# A nanobody against a Paenibacillus DUF2945 protein

The starting design was a 114-residue nanobody set against a DUF2945 domain-containing protein from Paenibacillus. All structures and binding outcomes here are predictions, with no affinity measurements behind them.

Target sequence: MSKFKKGDAVQWTSQGQGRTTTKRGTVHIKVLAMRNPGHFLPEGTKKSHIKFDLRVAEFERFIIAVPRGGKSQIIDYYCPRPSLLQLVEEGDNQ

Starting nanobody, numbered sequentially rather than by an antibody scheme: QVQLVESGGGLVQVGGSLRLSCVVSGSISGPYTLGWYRQAPGKRREMVADIFPNGSTNYAGSVKGRFTISRDNAKKTSYLQMNNVKPEDTGVYYCRLFSDRLYWGQGTQVTVSS

This is the structural model for those sequences.
């Protein structure tokens, strides 16, 4: 059983230039070890919206679909190390 | 506060059609993804479909070509059109909203009978 499945809401943090940022997205698809992740992106995905290297890896990974904030209609695709991914916390339905 | 209310569930014959609706109430800052997830007895909840703020969609392989998710942003509503239903589609269908966190509806039962 994979750690995550299609549709899971996940988040991860990254650090750069003295800042920590948290990104949140939906698992788009699992990419098995040694498979080219570019083959699993939605048809017509623009290169500028692909936020990871399209190289194979020796471990399974997850492509994460991340809508940009504000009024943007852009979806960016990330592929963080699986160990960085955490399930998103459930909200209070009040 | 955010609430999700599903409707449209019920009994449907194999090969039939059913339409589920989910109305979102409350205020949500920023973009959000709407989705439908289902759970059969003794199984884990699984993704059926997501529809992103830009209208693009993502489906479970088992429903692709048979189910269609759509959204009406003005009415804050998502829809799941279920066509050519199969016994394995039986379960409780939950509306999901994903923004900075997850929100779930209470679920609506869909039962496919022969």
């Amino acid at each position: 059983m994979s750690k995550f499945k299609k549709g899971d809401a996940v988040q991860w943090t990254s650090q750069g230039q003295g800042r920590t940022t948290t990104k949140r997205g939906t698992v788009h698809i699992k990419v098995l070890a040694m498979r080219n992740p570019g083959h699993f992106l939605p048809e017509g995905t623009k290169k500028s919206h692909i936020k990871f290297d399209l190289r194979v890896a020796e471990f399974e990974r997850f492509i994460i679909a991340v809508p940009r904030g504000g009024k943007s209609q852009i979806i960016d695709y990330y592929c963080p190390r699986p160990s960085l991914l955490q399930l998103v916390e459930e909200g209070d339905n009040q | 506060q955010v609430q999700l209310v599903e409707s449209g569930g019920g009994l449907v014959q194999v090969g039939g059609s059913l339409r589920l609706s989910c109305v979102v109430s409350g205020s949500i800052s920023g973009p959000y993804t709407l989705g439908w997830y289902r759970q059969a007895p003794g199984k884990r909840r699984e993704m059926v479909a997501d529809i992103f703020p830009n209208g693009s969609t993502n489906y479970a392989g088992s429903v692709k070509g048979r189910f269609t998710i759509s959204r009406d942003n003005a009415k804050k509503t998502s829809y799941l059109q279920m066509n050519n239903v199969k016994p394995e589609d039986t379960g409780v269908y939950y509306c999901r909203l994903f923004s900075d966190r997850l929100y779930w509806g209470q679920g609506t039962q869909v039962t496919v009978s022969s």

The nanobody's CDR3 lay across target strand residues Ala9, Arg24 and Gly25, then ran alongside the target's acidic tail, pairing backbones with Glu89 and Gly91. CDR2 reached from the target's Lys6 to its Gln73 and Ile75, while binder Tyr37 and Arg96 hydrogen-bonded to the backbone of target Gly7. Each round mutated the best design so far, called the reference.

## The footprint of CDR2 and CDR3

Round 1 combined Asn58→Thr + Leu102→His, and predicted binding was sharply reduced. In CDR2, Asn58 had hydrogen-bonded to target Lys6; in CDR3, Leu102 had rested against target Ala9 and Glu90 while pairing with the tail. Polar histidine may suit that site poorly, but the variant could not be placed reliably.

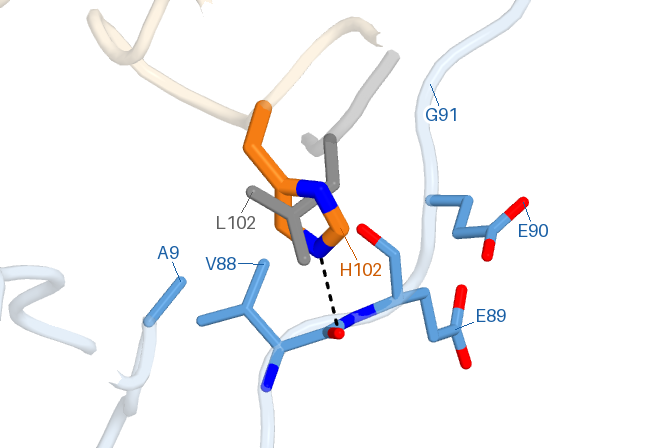
Leu102→His near target Ala9 and Val88 to Gly91, with the old side chain gray, the new one orange and target residues blue. These views use one predicted model apiece and draw its polar contacts as dashes; a bond that most other predictions lack is treated as absent in the text.

In round 2, Tyr59→Phe + Phe98→Gln scored below the reference. Position 59 in CDR2 lost its backbone hydrogen bond to target Lys6. Phe98 in CDR3 had covered target Ala9, Arg24, Gly25 and Val88, whereas glutamine kept only Ala9 and added a hydrogen bond to Thr26, probably a poor exchange on a largely nonpolar patch.

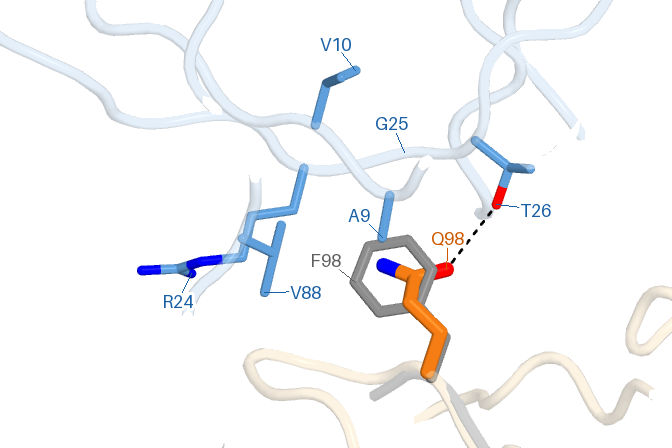
Phe98→Gln among target Ala9, Arg24, Gly25, Thr26 and Val88.

Round 3 paired Asp50→Ile + Asn58→Gly in CDR2, with a strongly negative predicted effect. Asp50 had only grazed target Gly7 and Thr26, and glycine left no side chain to reach target Lys6. No dependable binding mode emerged to distinguish the two mutations.

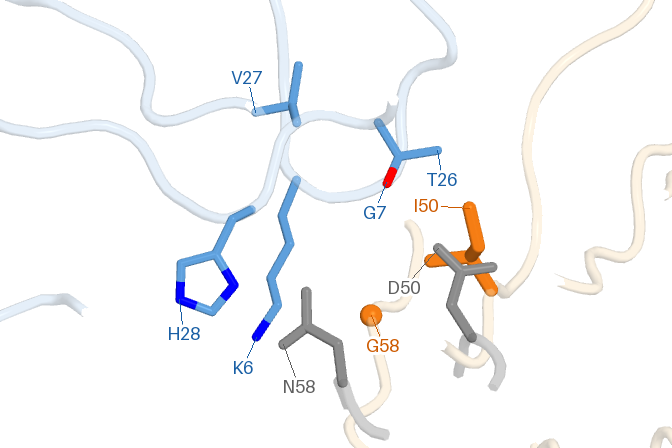
Asp50→Ile + Asn58→Gly near target Lys6, Gly7, Thr26 and His28.

With Pro53→Ile + Phe98→Leu in round 4, predicted binding was improved, and both were carried forward. Position 53 in CDR2 switched from target Pro67 to Gln73. Leucine covered the same patch as phenylalanine, so an aromatic ring seemed unnecessary there. Binder Arg101 also settled against target Glu90.

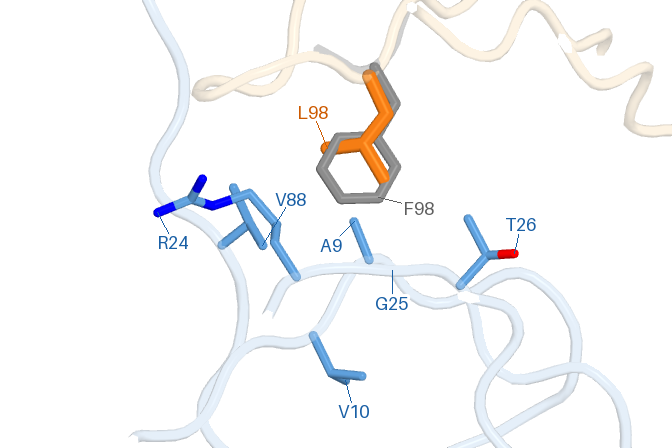
Phe98→Leu among target Ala9, Arg24, Gly25 and Val88.

## Around target Arg24 and Lys6

Round 5 made the single CDR3 mutation Asp100→Arg, which scored above the reference and was kept. The backbone hydrogen bond to target Arg24 persisted, and neighbouring binder Arg101 gained one to the backbone of target Glu90. Reversing the charge may have suited the nearby acidic tail, although Arg100 itself formed no salt bridge.

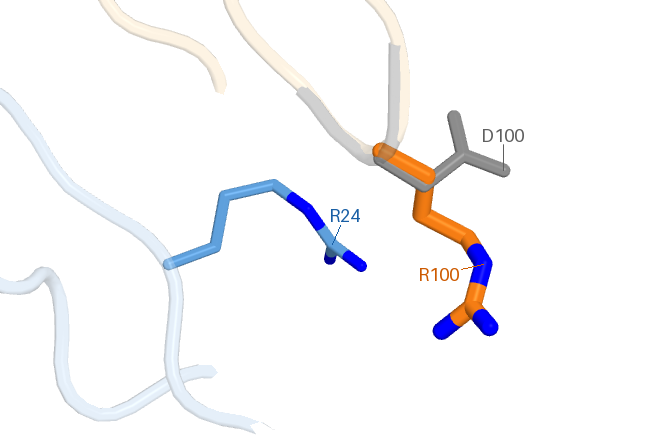
Asp100→Arg beside target Arg24.

In round 6, Asn58→Asp + Ser99→Trp had a positive predicted effect and became the reference. Asn58 had hydrogen-bonded to target Lys6 and the His28 backbone; aspartate formed a salt bridge with Lys6 and a hydrogen bond to His28. In CDR3, tryptophan only brushed target Arg24, as serine had. Binder Tyr59 lost its hydrogen bond to Lys6, and Arg101 its new one to Glu90. The salt bridge is the likelier source of the gain, but it was not isolated.

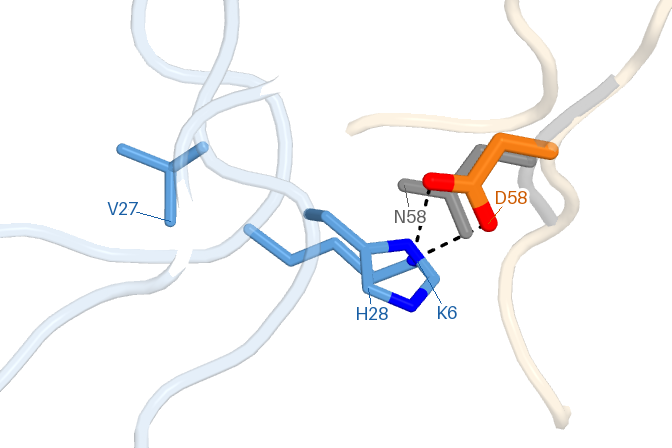
Asn58→Asp beside target Lys6, Val27 and His28.

## The Gln73 loop and the acidic tail

Round 7 introduced Asn54→Leu + Tyr103→Asn and scored far below the reference. Asn54 in CDR2 had hydrogen-bonded to the target's Gln73 backbone, which a leucine side chain cannot do. Tyr103 in CDR3 had offered a broad ring to target Gly91, Asp92 and Asn93. The variant's position was too uncertain to show which loss mattered.

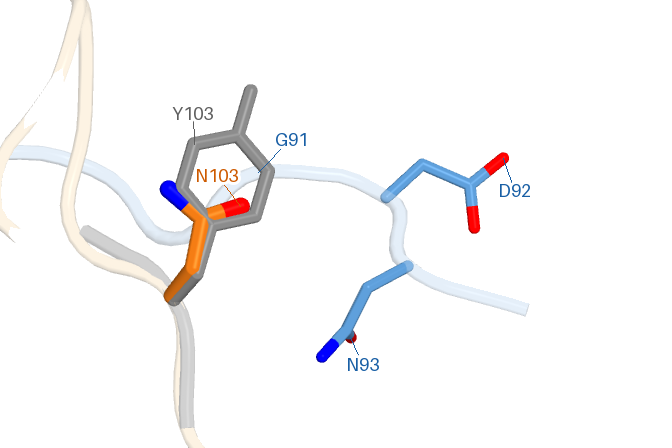
Tyr103→Asn beside target Gly91, Asp92 and Asn93, with the variant laid onto the earlier design's pose.

Predicted binding was reduced by round 8's Phe52→Leu + Ile53→Val, both in CDR2. Phe52 had spanned target Ala65 and Ile75, but leucine reached only Ile75. Valine still met target Gln73, though binder Asn54 lost its hydrogen bond there and Tyr37 its packing against target Gly7. The smaller side chains perhaps filled this surface less well.

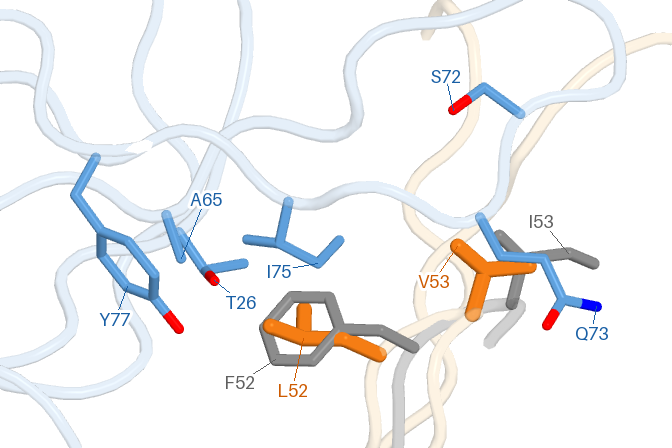
Phe52→Leu + Ile53→Val near target Ala65, Gln73 and Ile75.

For round 9, Ile53→Ser + Arg100→Pro, the predicted effect was strongly negative. Small, polar serine made no lasting contact where isoleucine had met target Gln73. Proline leaned against target Arg24 without the backbone hydrogen bond. Binder Leu98 also lost Arg24, and Pro31 lost target Pro67.

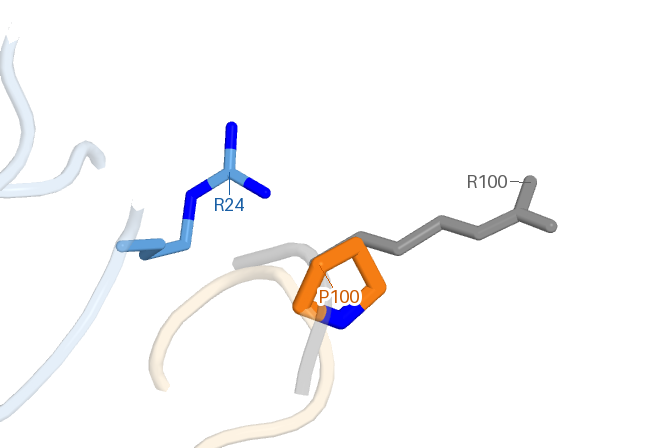
Arg100→Pro beside target Arg24.

Round 10 changed CDR3 with Arg101→Tyr + Leu102→Arg, and predicted binding was greatly reduced. Arg101 had formed a salt bridge with target Glu89, while Leu102 touched target Ala9 and paired with the tail's backbone. Neither replacement stayed in contact, and binder Trp104 no longer lay against target Glu90. Moving the positive charge one position along did not preserve the grip.

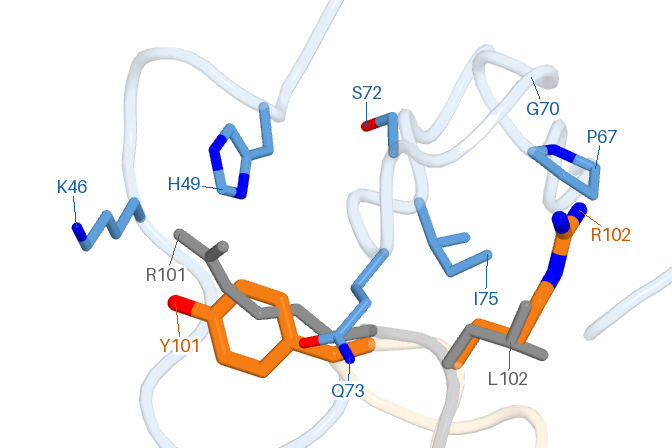
Arg101→Tyr + Leu102→Arg with target Lys46, His49, Pro67, Gln73 and Ile75, the old binder laid onto the new pose.

In round 11, Asp58→Asn + Tyr103→Leu scored far below the reference. Asparagine gave up the salt bridge to target Lys6, although binder Tyr59 recovered its hydrogen bond there. Leucine kept only Gly91 of the tail residues that tyrosine had covered, and binder Leu102 lost its backbone bond to target Glu89. Both ends of the interface probably suffered.

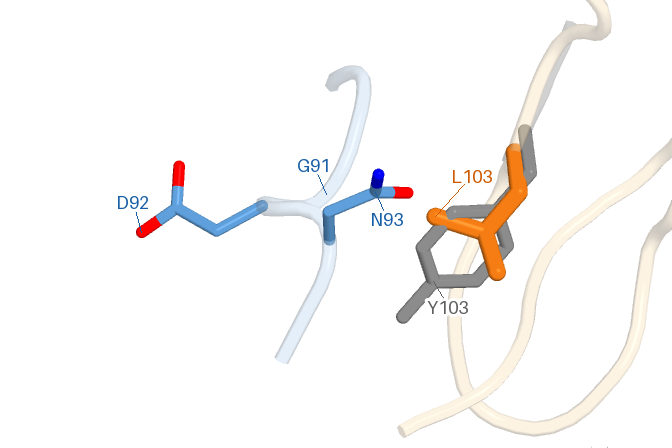
Tyr103→Leu beside target Gly91, Asp92 and Asn93.

## CDR3 beside Arg24

Round 12 tried Ile53→Pro + Arg100→Pro, and predicted binding was much reduced. Position 53 returned from target Gln73 to Pro67. Pro100 again lacked the hydrogen bond to target Arg24, and binder Leu98 lost both Arg24 and Gly25. Proline's rigid backbone and missing amide hydrogen plausibly disturbed this stretch of CDR3.

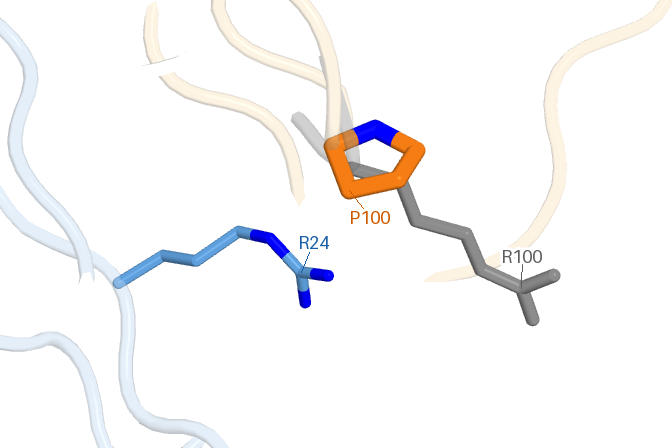
Arg100→Pro next to target Arg24.

Arg100→Tyr alone, in round 13, had a negative predicted effect. The backbone bond to target Arg24 survived, so the contacts do not explain the drop. Arginine's advantage over both aspartate and tyrosine was consistent with a benefit from positive charge.

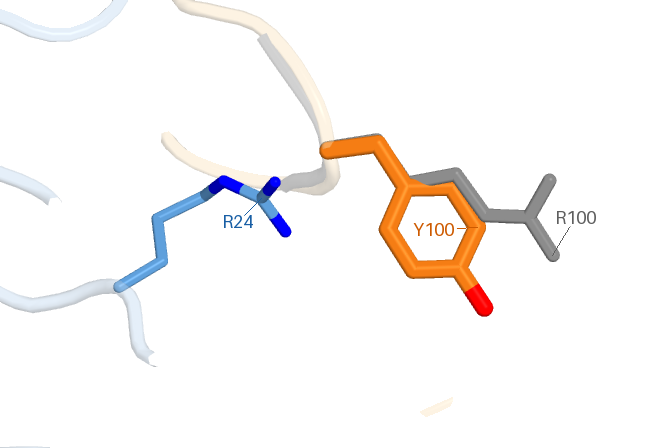
Arg100→Tyr beside target Arg24.

## Around target Pro67 and Gly7

In round 14, Pro31→Ile + Asn54→Asp scored well below the reference, a large drop. Pro31 in CDR1 had nestled against target Pro67 and Gly69. Aspartate, unlike asparagine, has no side-chain donor to offer the target's Gln73 backbone. No credible arrangement of the complex was found, so either mutation could be responsible.

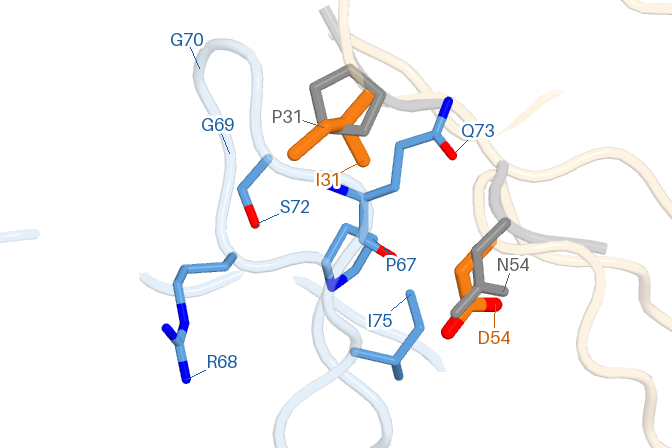
Pro31→Ile + Asn54→Asp near target Pro67, Gly69 and Gln73, with the variant laid onto the earlier design's pose.

Round 15 made only Arg96→Gln, at the base of CDR3, and predicted binding was sharply reduced. Arginine had hydrogen-bonded to the target's Gly7 backbone; glutamine scarcely reached it, and binder Ile53 also slipped off target Gln73. A long, positively charged donor appeared to anchor the pose.

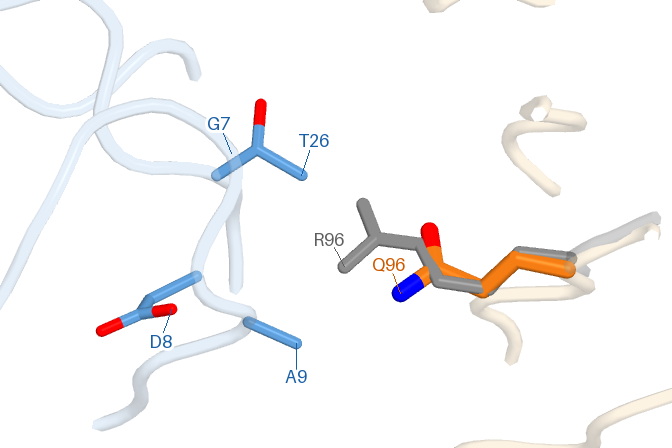
Arg96→Gln near target Gly7, Asp8, Ala9 and Thr26.

The predicted effect of Phe52→Val + Arg96→Glu in round 16 was strongly negative. Valine removed the ring that had covered target Ala65 and Ile75, while glutamate replaced the donor to target Gly7 with a negative charge near Asp8. Both changes were plausibly harmful, but the modelled complex was too uncertain to inspect.

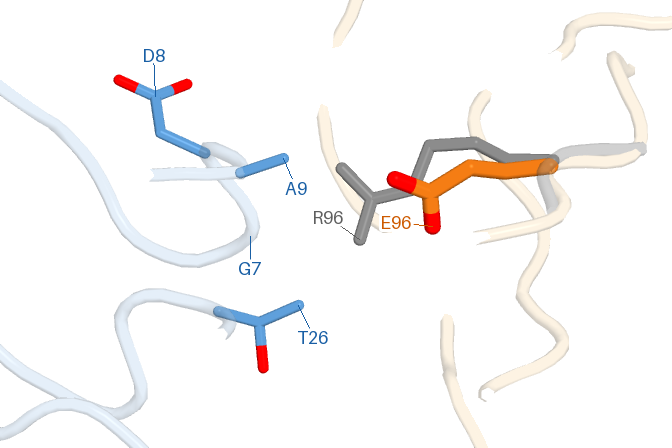
Arg96→Glu near target Gly7, Asp8, Ala9 and Thr26, with the variant laid onto the earlier design's pose.

Round 17 tested Ile53→Pro by itself, and it scored below the reference. Proline again traded target Gln73 for Pro67, while binder Pro31 lost Pro67 and Tyr103 lost target Asn93. This supported a contribution from isoleucine in round 4, and suggested that Pro100 had deepened the drop in round 12.

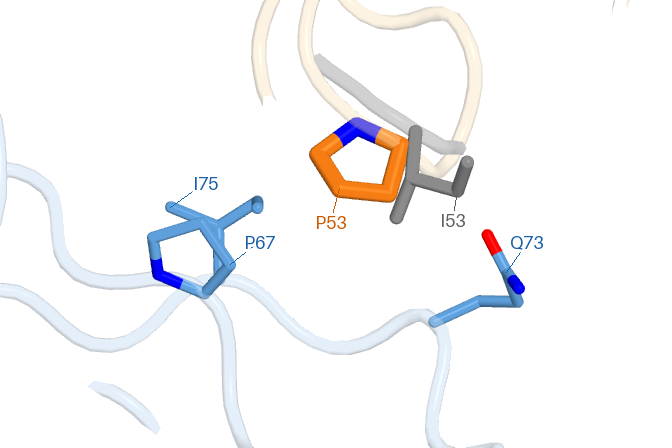
Ile53→Pro among target Pro67, Gln73 and Ile75.

## What the target asks of a binder

The best design was the one from round 6, carrying Pro53→Ile + Asn58→Asp + Phe98→Leu + Ser99→Trp + Asp100→Arg. It scored far above the start, with a confidently predicted interface.

Final nanobody: QVQLVESGGGLVQVGGSLRLSCVVSGSISGPYTLGWYRQAPGKRREMVADIFINGSTDYAGSVKGRFTISRDNAKKTSYLQMNNVKPEDTGVYYCRLLWRRLYWGQGTQVTVSS

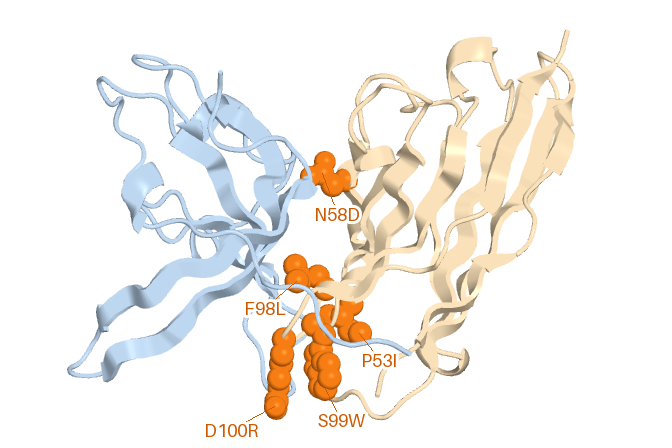
The whole final complex, target pale blue and binder pale orange, with side chains that differ from the start as orange spheres.

Single mutations gave the clearest guidance. The predictions favor binder Arg96 reaching the target's Gly7 backbone, arginine at 100 with its backbone bonded to target Arg24, and isoleucine over proline at 53 against target Gln73.

Paired mutations and contacts suggest the rest. The predictions favor an acid at binder position 58 for target Lys6, a nonpolar side chain at 98 over target Ala9 and Val88, Phe52 across target Ala65 and Ile75, and the Asn54 amide beside target Gln73. Along the acidic tail, they favor Arg101 for its salt bridge, Leu102 at the backbone pairing and the broad ring of Tyr103. They argue against proline at 100, a shorter or acidic residue at 96, polar side chains at 98 or 102, and smaller ones at 52 or 103.